Designing a helical minibinder against SAP18

The target is SAP18, a histone deacetylase complex subunit from the fungus Pseudozyma flocculosa. Its site combines short helices with loops and offers hydrophobic side chains interspersed with acidic ones.

Target sequence: MAKPPSPGDDATPFLLRCYAKPGPFRPVQDFESGSRAQQDEYKLYVWKTTTLREVAQMLHEANPSLSQPLSLHAFRLIHVYRDRSRCSARSVGGGVTRVPLRDMEDLMDGIELDTATKRAIESLREESDESVAKRTLHQLAVQDGDLLDCTVKADPTIPTAPAAPRLGPGGHGPGRSRRS

Starting binder sequence: EKIEEIIKLFRESKLLPYRAEVLIYIIRYVSEKNGNSHRAEKIIDKIYKKFKKLIGKFIKKIRSLQQ

Predicted complex (target, then binder):
């Protein structure tokens, strides 16, 4: 490898206007006037090498109430046609968590997790999409004036525990420990 | 080439605290549903110790590549 993997402009930050809210995507027409989406606008200074996961992290830093640790982000790009005063949207994908749900094995090495916890991690991995999360703004072909639209699902479904856990040896019952 | 690897390791090391926080969050969430908080806190302590060890390994590897 004789050259760096990044394009020559990756060292130059640019302004990306992001719109993020809980629930479904707003109608694309809300971006045509500009005022209807303004409350959900985040102005992020990003690089061409910035990933969608990093965007989700930046959005949380700007507004911690926007996402929970397990929230799933979905993205689309909004192209603004200046000569027509119209917008169009193209889907990018979803399943983006702020934190990768993979590569946790090093943290869990030598530690036995109960079945319910293992099941919860696996369920969250199935709802996540690492390939979307790792896409860069360069790979998305973000153009000048494009808007990045984001929705956040605050609480993914986590499977409940199986049948009631058994007491350990020696008669130590639940309820003697502080919670959390 | 080495600079690119250092940048990659730095990005990975910045994600490790978030991975630990998410894992701990899941363990606490499940333990609240199951009523086994004492065992969960012991597991969380072990994860935190493992996290500290892994951070140290990342720092050592980055230093070795800066040579």
């Amino acid at each position: 490898m004789a050259k760096p993997p990044s394009p020559g402009d990756d060292a130059t930050p640019f302004l990306l206007r992001c719109y993020a809210k809980p629930g479904p995507f707003r109608p694309v027409q809300d971006f045509e006037s500009g005022s209807r989406a303004q409350q959900d606008e985040y102005k992020l200074y990003v690089w061409k090498t910035t990933t969608l996961r990093e965007v989700a992290q930046m959005l949380h830093e700007a507004n911690p109430s926007l996402s929970q640790p397990l929230s799933l982000h979905a993205f689309r790009l909004i192209h603004v046609y200046r000569d027509r005063s119209r917008c169009s949207a193209r889907s990018v994908g979803g399943g983006v968590t702020r934190v990768p749900l993979r590569d946790m094995e090093d943290l869990m090495d030598g530690i036995e997790l109960d079945t319910a916890t293992k099941r919860a991690i696996e369920s969250l991995r199935e709802e996540s999409d690492e390939s979307v999360a790792k896409r860069t703004l360069h790979q998305l072909a973000v153009q000048d004036g494009d808007l990045l639209d984001c929705t956040v699902k605050a609480d993914p479904t986590i499977p409940t525990a199986p049948a009631a856990p058994r007491l350990g040896p020696g008669g130590h019952g639940p309820g003697r420990s502080r919670r959390s | 080439e080495k600079i690119e690897e250092i940048i990659k390791l730095f990005r990975e090391s910045k994600l490790l605290p978030y991975r630990a926080e998410v894992l701990i969050y899941i363990i606490r969430y499940v333990s609240e549903k199951n009523g086994n908080s004492h065992r969960a806190e012991k597991i969380i302590d072990k994860i935190y110790k493992k996290f500290k060890k892994l951070i140290g390994k990342f720092i050592k590897k980055i230093r070795s590549l800066q040579q």

The binder has 67 residues and meets the target with two helices. The first lies along target V99, M104, L107, L70 and I121, while the second reaches target D106, L107, D109 and I111. All structures here are computed, and each change in binding is a prediction drawn from a modelled interface, not a measurement.

Each design adds mutations to the template, meaning the best design so far. Mutations are always in the binder, and residues numbered above 67 always belong to the target.

The first design carries A20→S, I27→R and E32→D, and its predicted affinity is far lower. In the template, A20 rests against target L107, I27 grazes L113 and T117, and E32 has no steady partner. The variant cannot be placed with confidence, so its new contacts are unknown. Polar groups may suit these largely nonpolar spots poorly. The starting design remains the template.

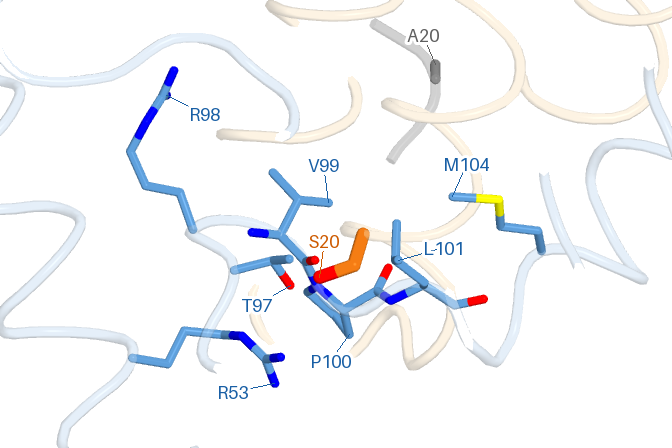
A20→S laid onto the template's pose near target V99, P100, L101 and M104, with the old side chain gray, the new one orange and target residues blue. Dashes in these pictures mark polar contacts in a single prediction; the text goes by what most predictions agree on, which may be fewer bonds.

With E4→V, E32→K and R39→Y, predicted affinity is essentially unchanged. Positions 4 and 32 stay off the interface. R39 only brushes target E112, whereas Y39 hydrogen bonds to the backbone of E112 and D114 and leans on D114, and binder I43 gains contact with I111. Added contacts do not guarantee a better design, and the template stays.

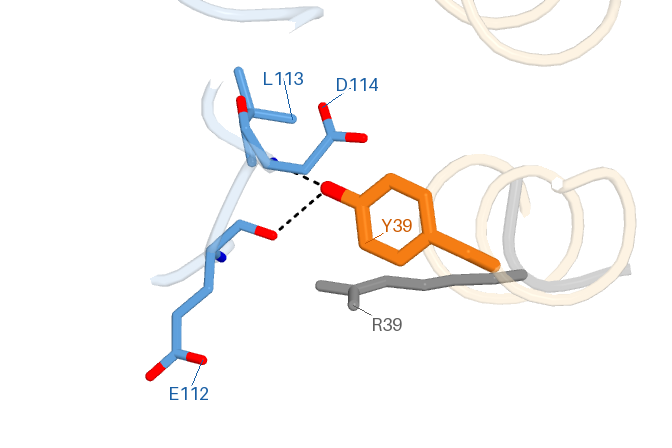
R39→Y beside target E112, L113 and D114.

The combination Y18→Q, N34→Q and F51→A is computed to be favorable. Q18 lies against target V99 as the tyrosine did, Q34 skims D114 and A116 instead of A116 and A161, and position 51 still just reaches L107. These contacts do not explain the gain, though they suggest that neither aromatic ring is needed. This design becomes the template.

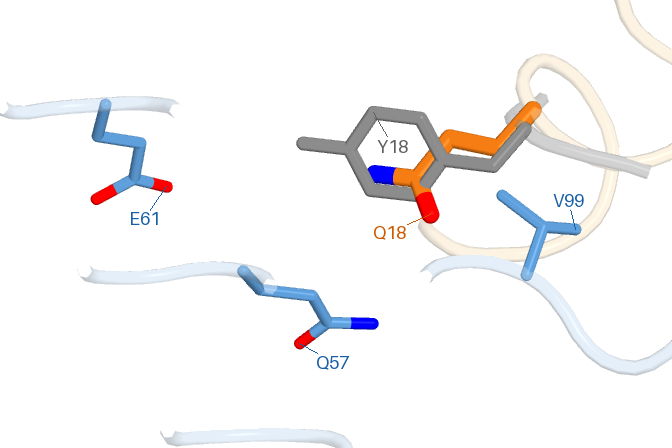
Y18→Q with target Q57, E61 and V99.

Next come E1→S, Y29→K and K50→R, and predicted affinity is higher. Position 1 makes no steady contact, and K29 keeps the tyrosine's contact with target I158. K50 hydrogen bonds to the backbone of D109, whereas R50 bonds to the backbone of D106 and forms a salt bridge with D109; both lie against L107. Arginine's broad guanidinium group is well suited to serving several acceptors. Binder Y25 also gains a hydrogen bond to D155, and K33 one to the backbone of I158. The added positive charge may complement this acidic surface, but no mutation is tested alone. All three are carried forward.

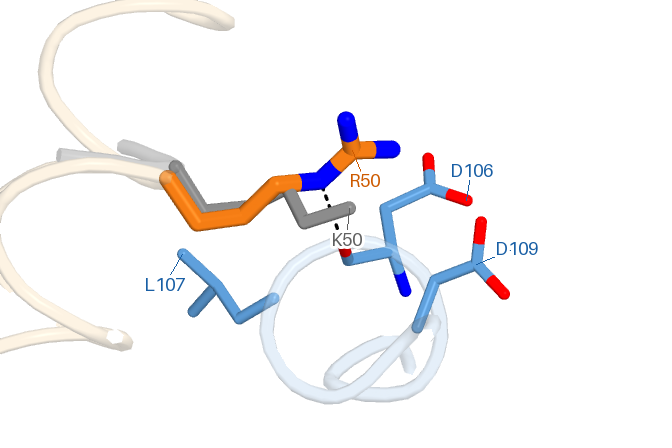
K50→R with target D106, L107 and D109.

R19→E, L23→M and Y25→W together are strongly disfavored by the calculation, which finds no reliable binding position. In the template, R19 pairs with target D103, L23 sits on M104 and M108, and Y25 lies on P69 and L70 while hydrogen bonding to D155. Glutamate may be repelled by D103, and tryptophan lacks the tyrosine hydroxyl. The template is kept.

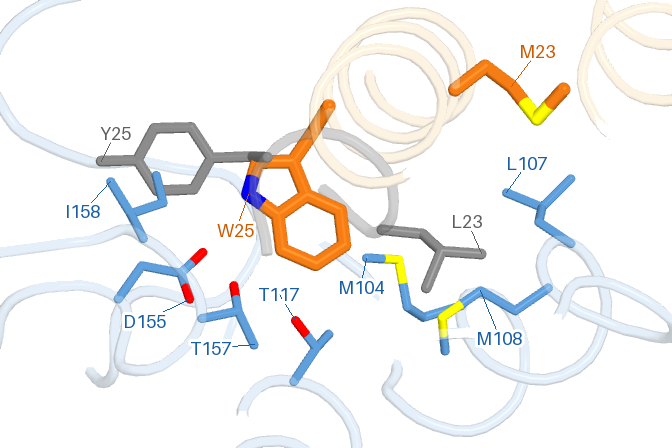
Y25→W and L23→M with target M104, L107, M108, D155 and I158.

Predicted affinity is lower with V22→A, I26→M and I43→V. A22 keeps target V99 but loses M104, which M26 now reaches in addition to the isoleucine's partners L70, I121 and L124. Position 43 remains peripheral, while binder E21 gains contact with P69 and K29 a salt bridge with D155. The contacts give no clear cause, although flexible methionine may fit the hydrophobic patch less snugly. These mutations are dropped.

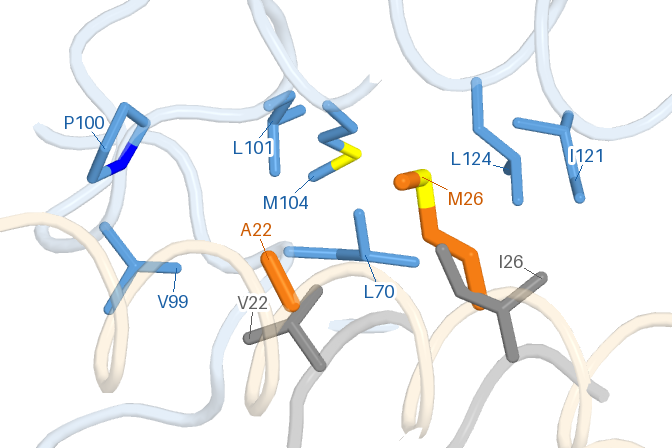
I26→M and V22→A among target L70, V99, M104, I121 and L124.

The calculation favors R19→Q, V22→T and I47→V. Q19 gives up the arginine's salt bridge with target D103, keeps V99 and the hydrogen bond to the backbone of R102, and adds contact with M104 and a bond to the backbone of P100. A neutral amide can both donate and accept hydrogen bonds, which plausibly suits an exposed loop backbone. T22 has only glancing contacts where valine pressed on V99 and M104, and V47 stays on I111. Binder L15 now meets P100 and I27 meets L113, while L23 leaves M104. The credit belongs to the set, which becomes the template.

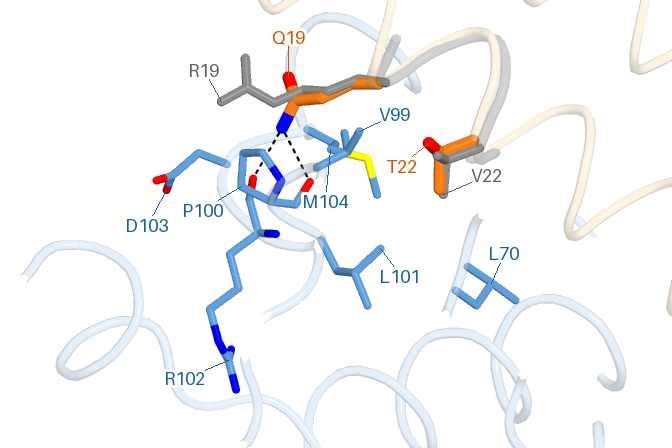
R19→Q and V22→T beside target L70 and the loop from V99 to M104.

A design with L15→F, L23→W and Y25→F has far lower predicted affinity. Its placement is uncertain, so the template must guide the interpretation. Larger rings may crowd target P100 at position 15 and L107 and M108 at position 23, and F25 has no hydroxyl to offer D155. None is retained.

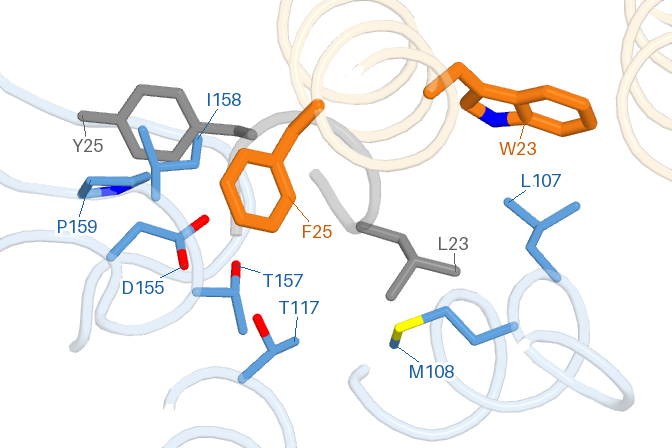
Y25→F and L23→W with target L107, M108, D155 and I158.

F10→Q, K46→A and K53→E are computed to be highly unfavorable, and no dependable complex emerges. Only K46 has a steady target contact in the template, against I111, which alanine may be too short to reach. Losing F10 could disturb the binder's own packing, and the lysine replacements make it more negative against an acidic site. The template stands.

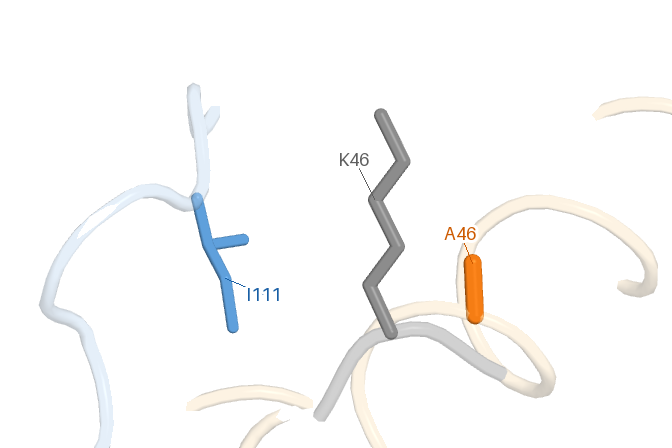
K46→A laid onto the template's pose beside target I111.

For K29→R, K33→Y and R50→D, predicted affinity is much lower, with no trustworthy pose. The template's lysines lie against target I158 and T160, and R50 engages D106, L107 and D109. Aspartate would replace a salt bridge with like charges facing each other, a plausible but unisolated cause. The design is set aside.

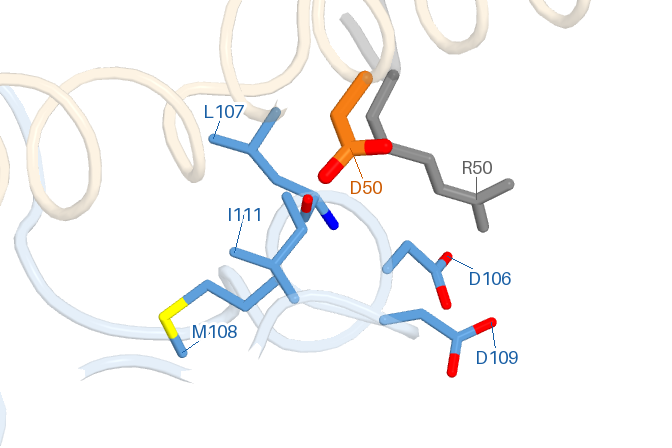
R50→D laid onto the template's pose near target D106, L107 and D109.

The calculation strongly disfavors L15→M, I27→M and Q34→R. In the template, L15 covers target P100, I27 covers L113, and Q34 lightly meets A116 and A161. The methionines preserve hydrophobicity while changing shape, but with no credible arrangement to inspect, the size of the loss is unexplained. The template is unchanged.

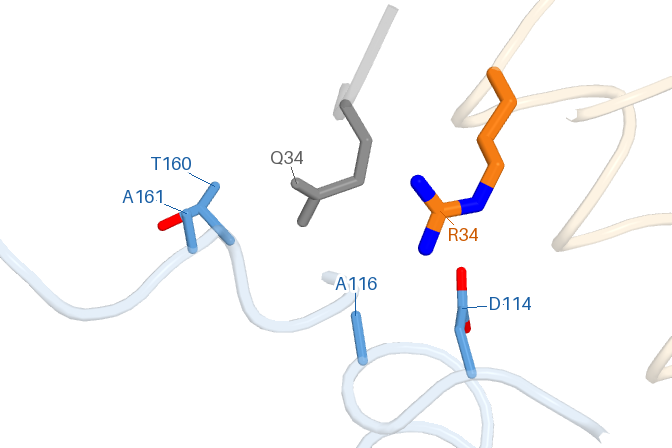
Q34→R laid onto the template's pose near target D114, A116, T160 and A161.

A20→G, L23→P and R50→M give a far lower predicted affinity and leave the binding position unresolved. All three original residues touch target L107. Glycine and proline tend to destabilize a helix, here just where it meets the target, and methionine cannot reproduce arginine's salt bridge with D109. These mutations are discarded.

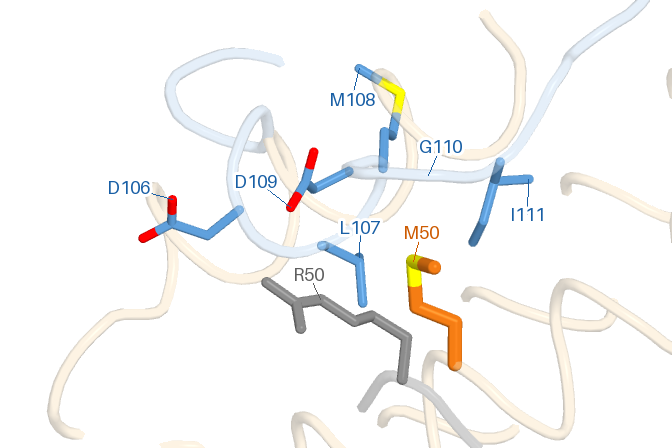
R50→M laid onto the template's pose near target D106, L107, D109 and I111.

Combining L23→M, Y25→K and L54→F is computed to be very unfavorable, again without a convincing pose. Lysine could in principle pair with target D155, but lacks the ring that Y25 lays on P69 and L70. The other mutations reshape the leucines resting on L107, M108 and D106. The template is retained.

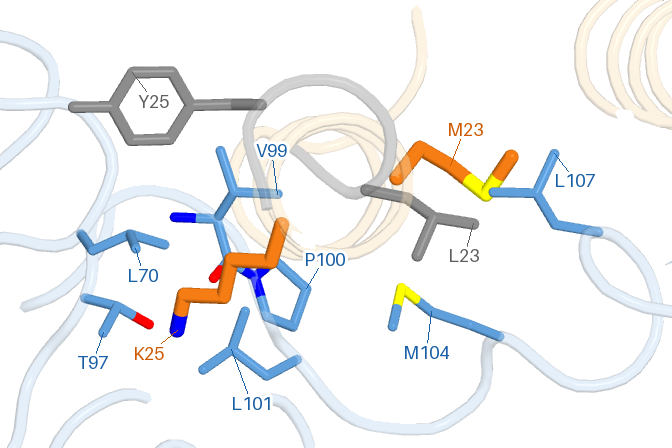
Y25→K and L23→M laid onto the template's pose near target L70, V99, M104 and L107.

With Q19→P, L23→A and L54→N, predicted affinity is far lower. Here the new contacts can be read. P19 touches target V99 and D103 but loses glutamine's backbone hydrogen bonds. A23 keeps M108 and loses L107, while N54 leaves D106 and only grazes L107. Binder L16 and A20 also lose L107, and L15 loses P100. New contacts from binder E21, T22 and I26 to P69, M104 and A120, respectively, apparently do not compensate. This suggests that covering L107 and holding the loop backbone matter, and the template stays.

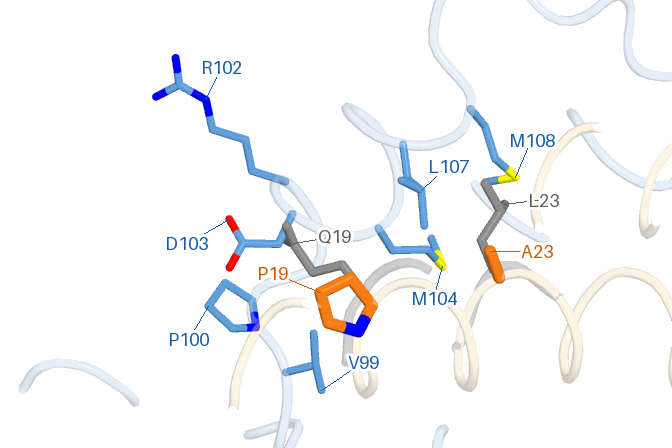
Q19→P and L23→A with target V99, P100, R102, D103, L107 and M108.

Q18→R, K33→Y and N36→H are heavily disfavored by the calculation. In the template, Q18 lies on target V99, K33 lies on T160, and N36 just reaches D114. The variant has no secure placement, and these contacts do not account for so large a loss. K33→Y recurs here, but again with other mutations. Nothing is carried forward.

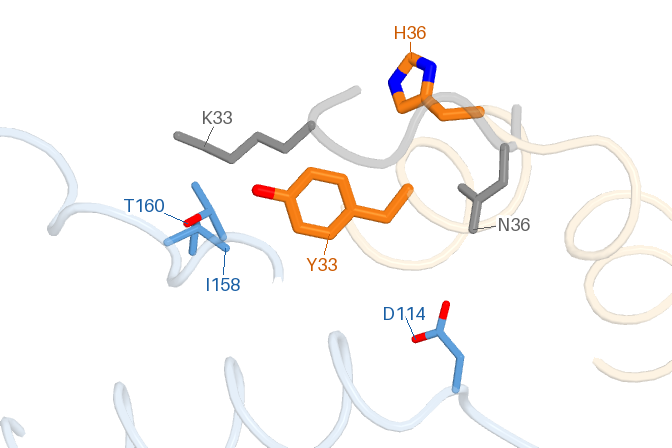
K33→Y and N36→H laid onto the template's pose near target D114, I158 and T160.

Predicted affinity is much lower for I26→M, Q34→F and A51→S, whose complex is poorly defined. I26 sits among target L70, I121 and L124, whereas Q34 and A51 make only light contacts. Both designs containing M26 lose ground, consistent with a preference for isoleucine's branched shape, though neither isolates it. The template holds.

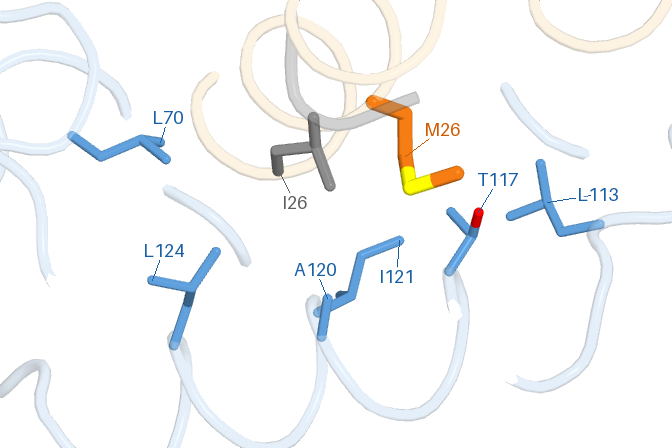
I26→M laid onto the template's pose among target L70, A120, I121 and L124.

The set I27→W, Q34→M and L54→M is computed to be strongly unfavorable and yields no reliable pose. Tryptophan may be too bulky where I27 meets target L113. The methionines replace a faint contact near A116 and leucine's contact with D106, with effects that cannot be separated. The template is kept.

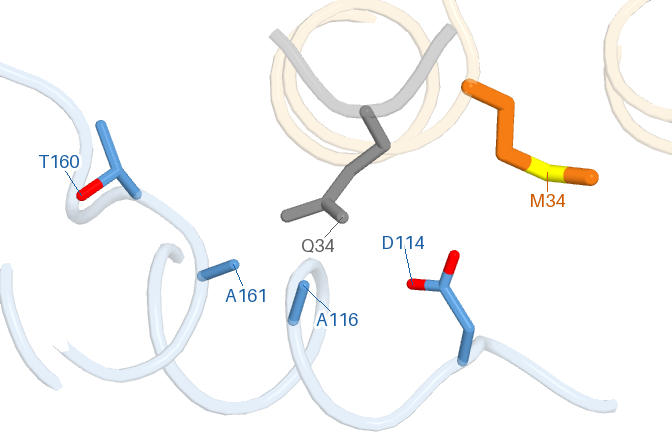
Q34→M laid onto the template's pose near target D114, A116, T160 and A161.

With Y25→L, V30→A and R50→Y, predicted affinity is far lower and the placement is uncertain. Leucine cannot make Y25's hydrogen bond to target D155, alanine offers less surface than V30 to A116 and T117, and tyrosine lacks R50's charge for D109. Any of these could contribute, and the template is not replaced.

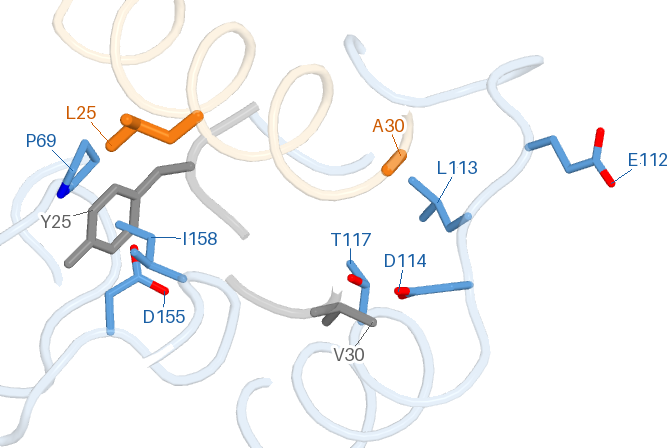
Y25→L and V30→A with target P69, L113, T117, D155 and I158.

The best design is therefore the template established by R19→Q, V22→T and I47→V, which also carries Y18→Q, N34→Q, F51→A, E1→S, Y29→K and K50→R. Its interface is modelled with confidence, and its predicted affinity is far higher than that of the starting design.

Final binder sequence: SKIEEIIKLFRESKLLPQQAETLIYIIRKVSEKQGNSHRAEKIIDKVYKRAKKLIGKFIKKIRSLQQ

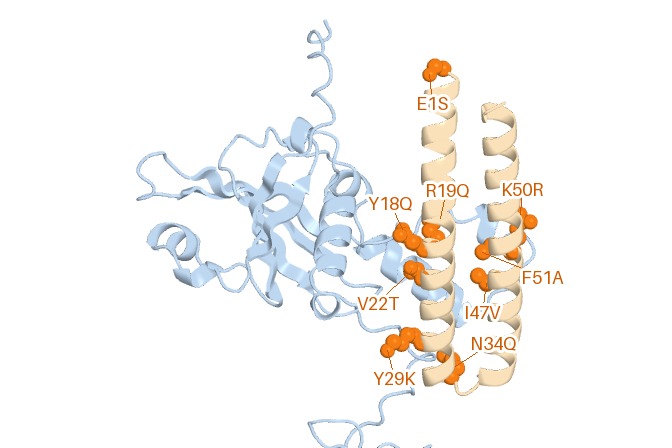
The whole final complex, with the target pale blue, the binder pale orange and the side chains that differ from the start as orange spheres.

Since every design changes several residues, the preferences at single positions are inferences. The predictions favor a binder with compact aliphatic side chains on the hydrophobic patches: L16, A20 and L23 around target L107, I26 against L70, I121 and L124, and L15, I27, V30 and V47 on P100, L113, A116 and I111, respectively. Around these, they favor glutamine at 19 for the backbone of P100 and R102, tyrosine at 25 to cover P69 and L70 while bonding to D155, and arginine at 50 to span D106 and D109. Lysines at 29, 33 and 46 line the edges.

The predictions disfavor designs that put acidic residues opposite target D103 or D109, proline or glycine in the contacting helix, or bulky rings at 15, 23 or 27. Every design that replaces L23, Y25, I26 or R50 also has lower predicted affinity, so these are the residues to preserve first.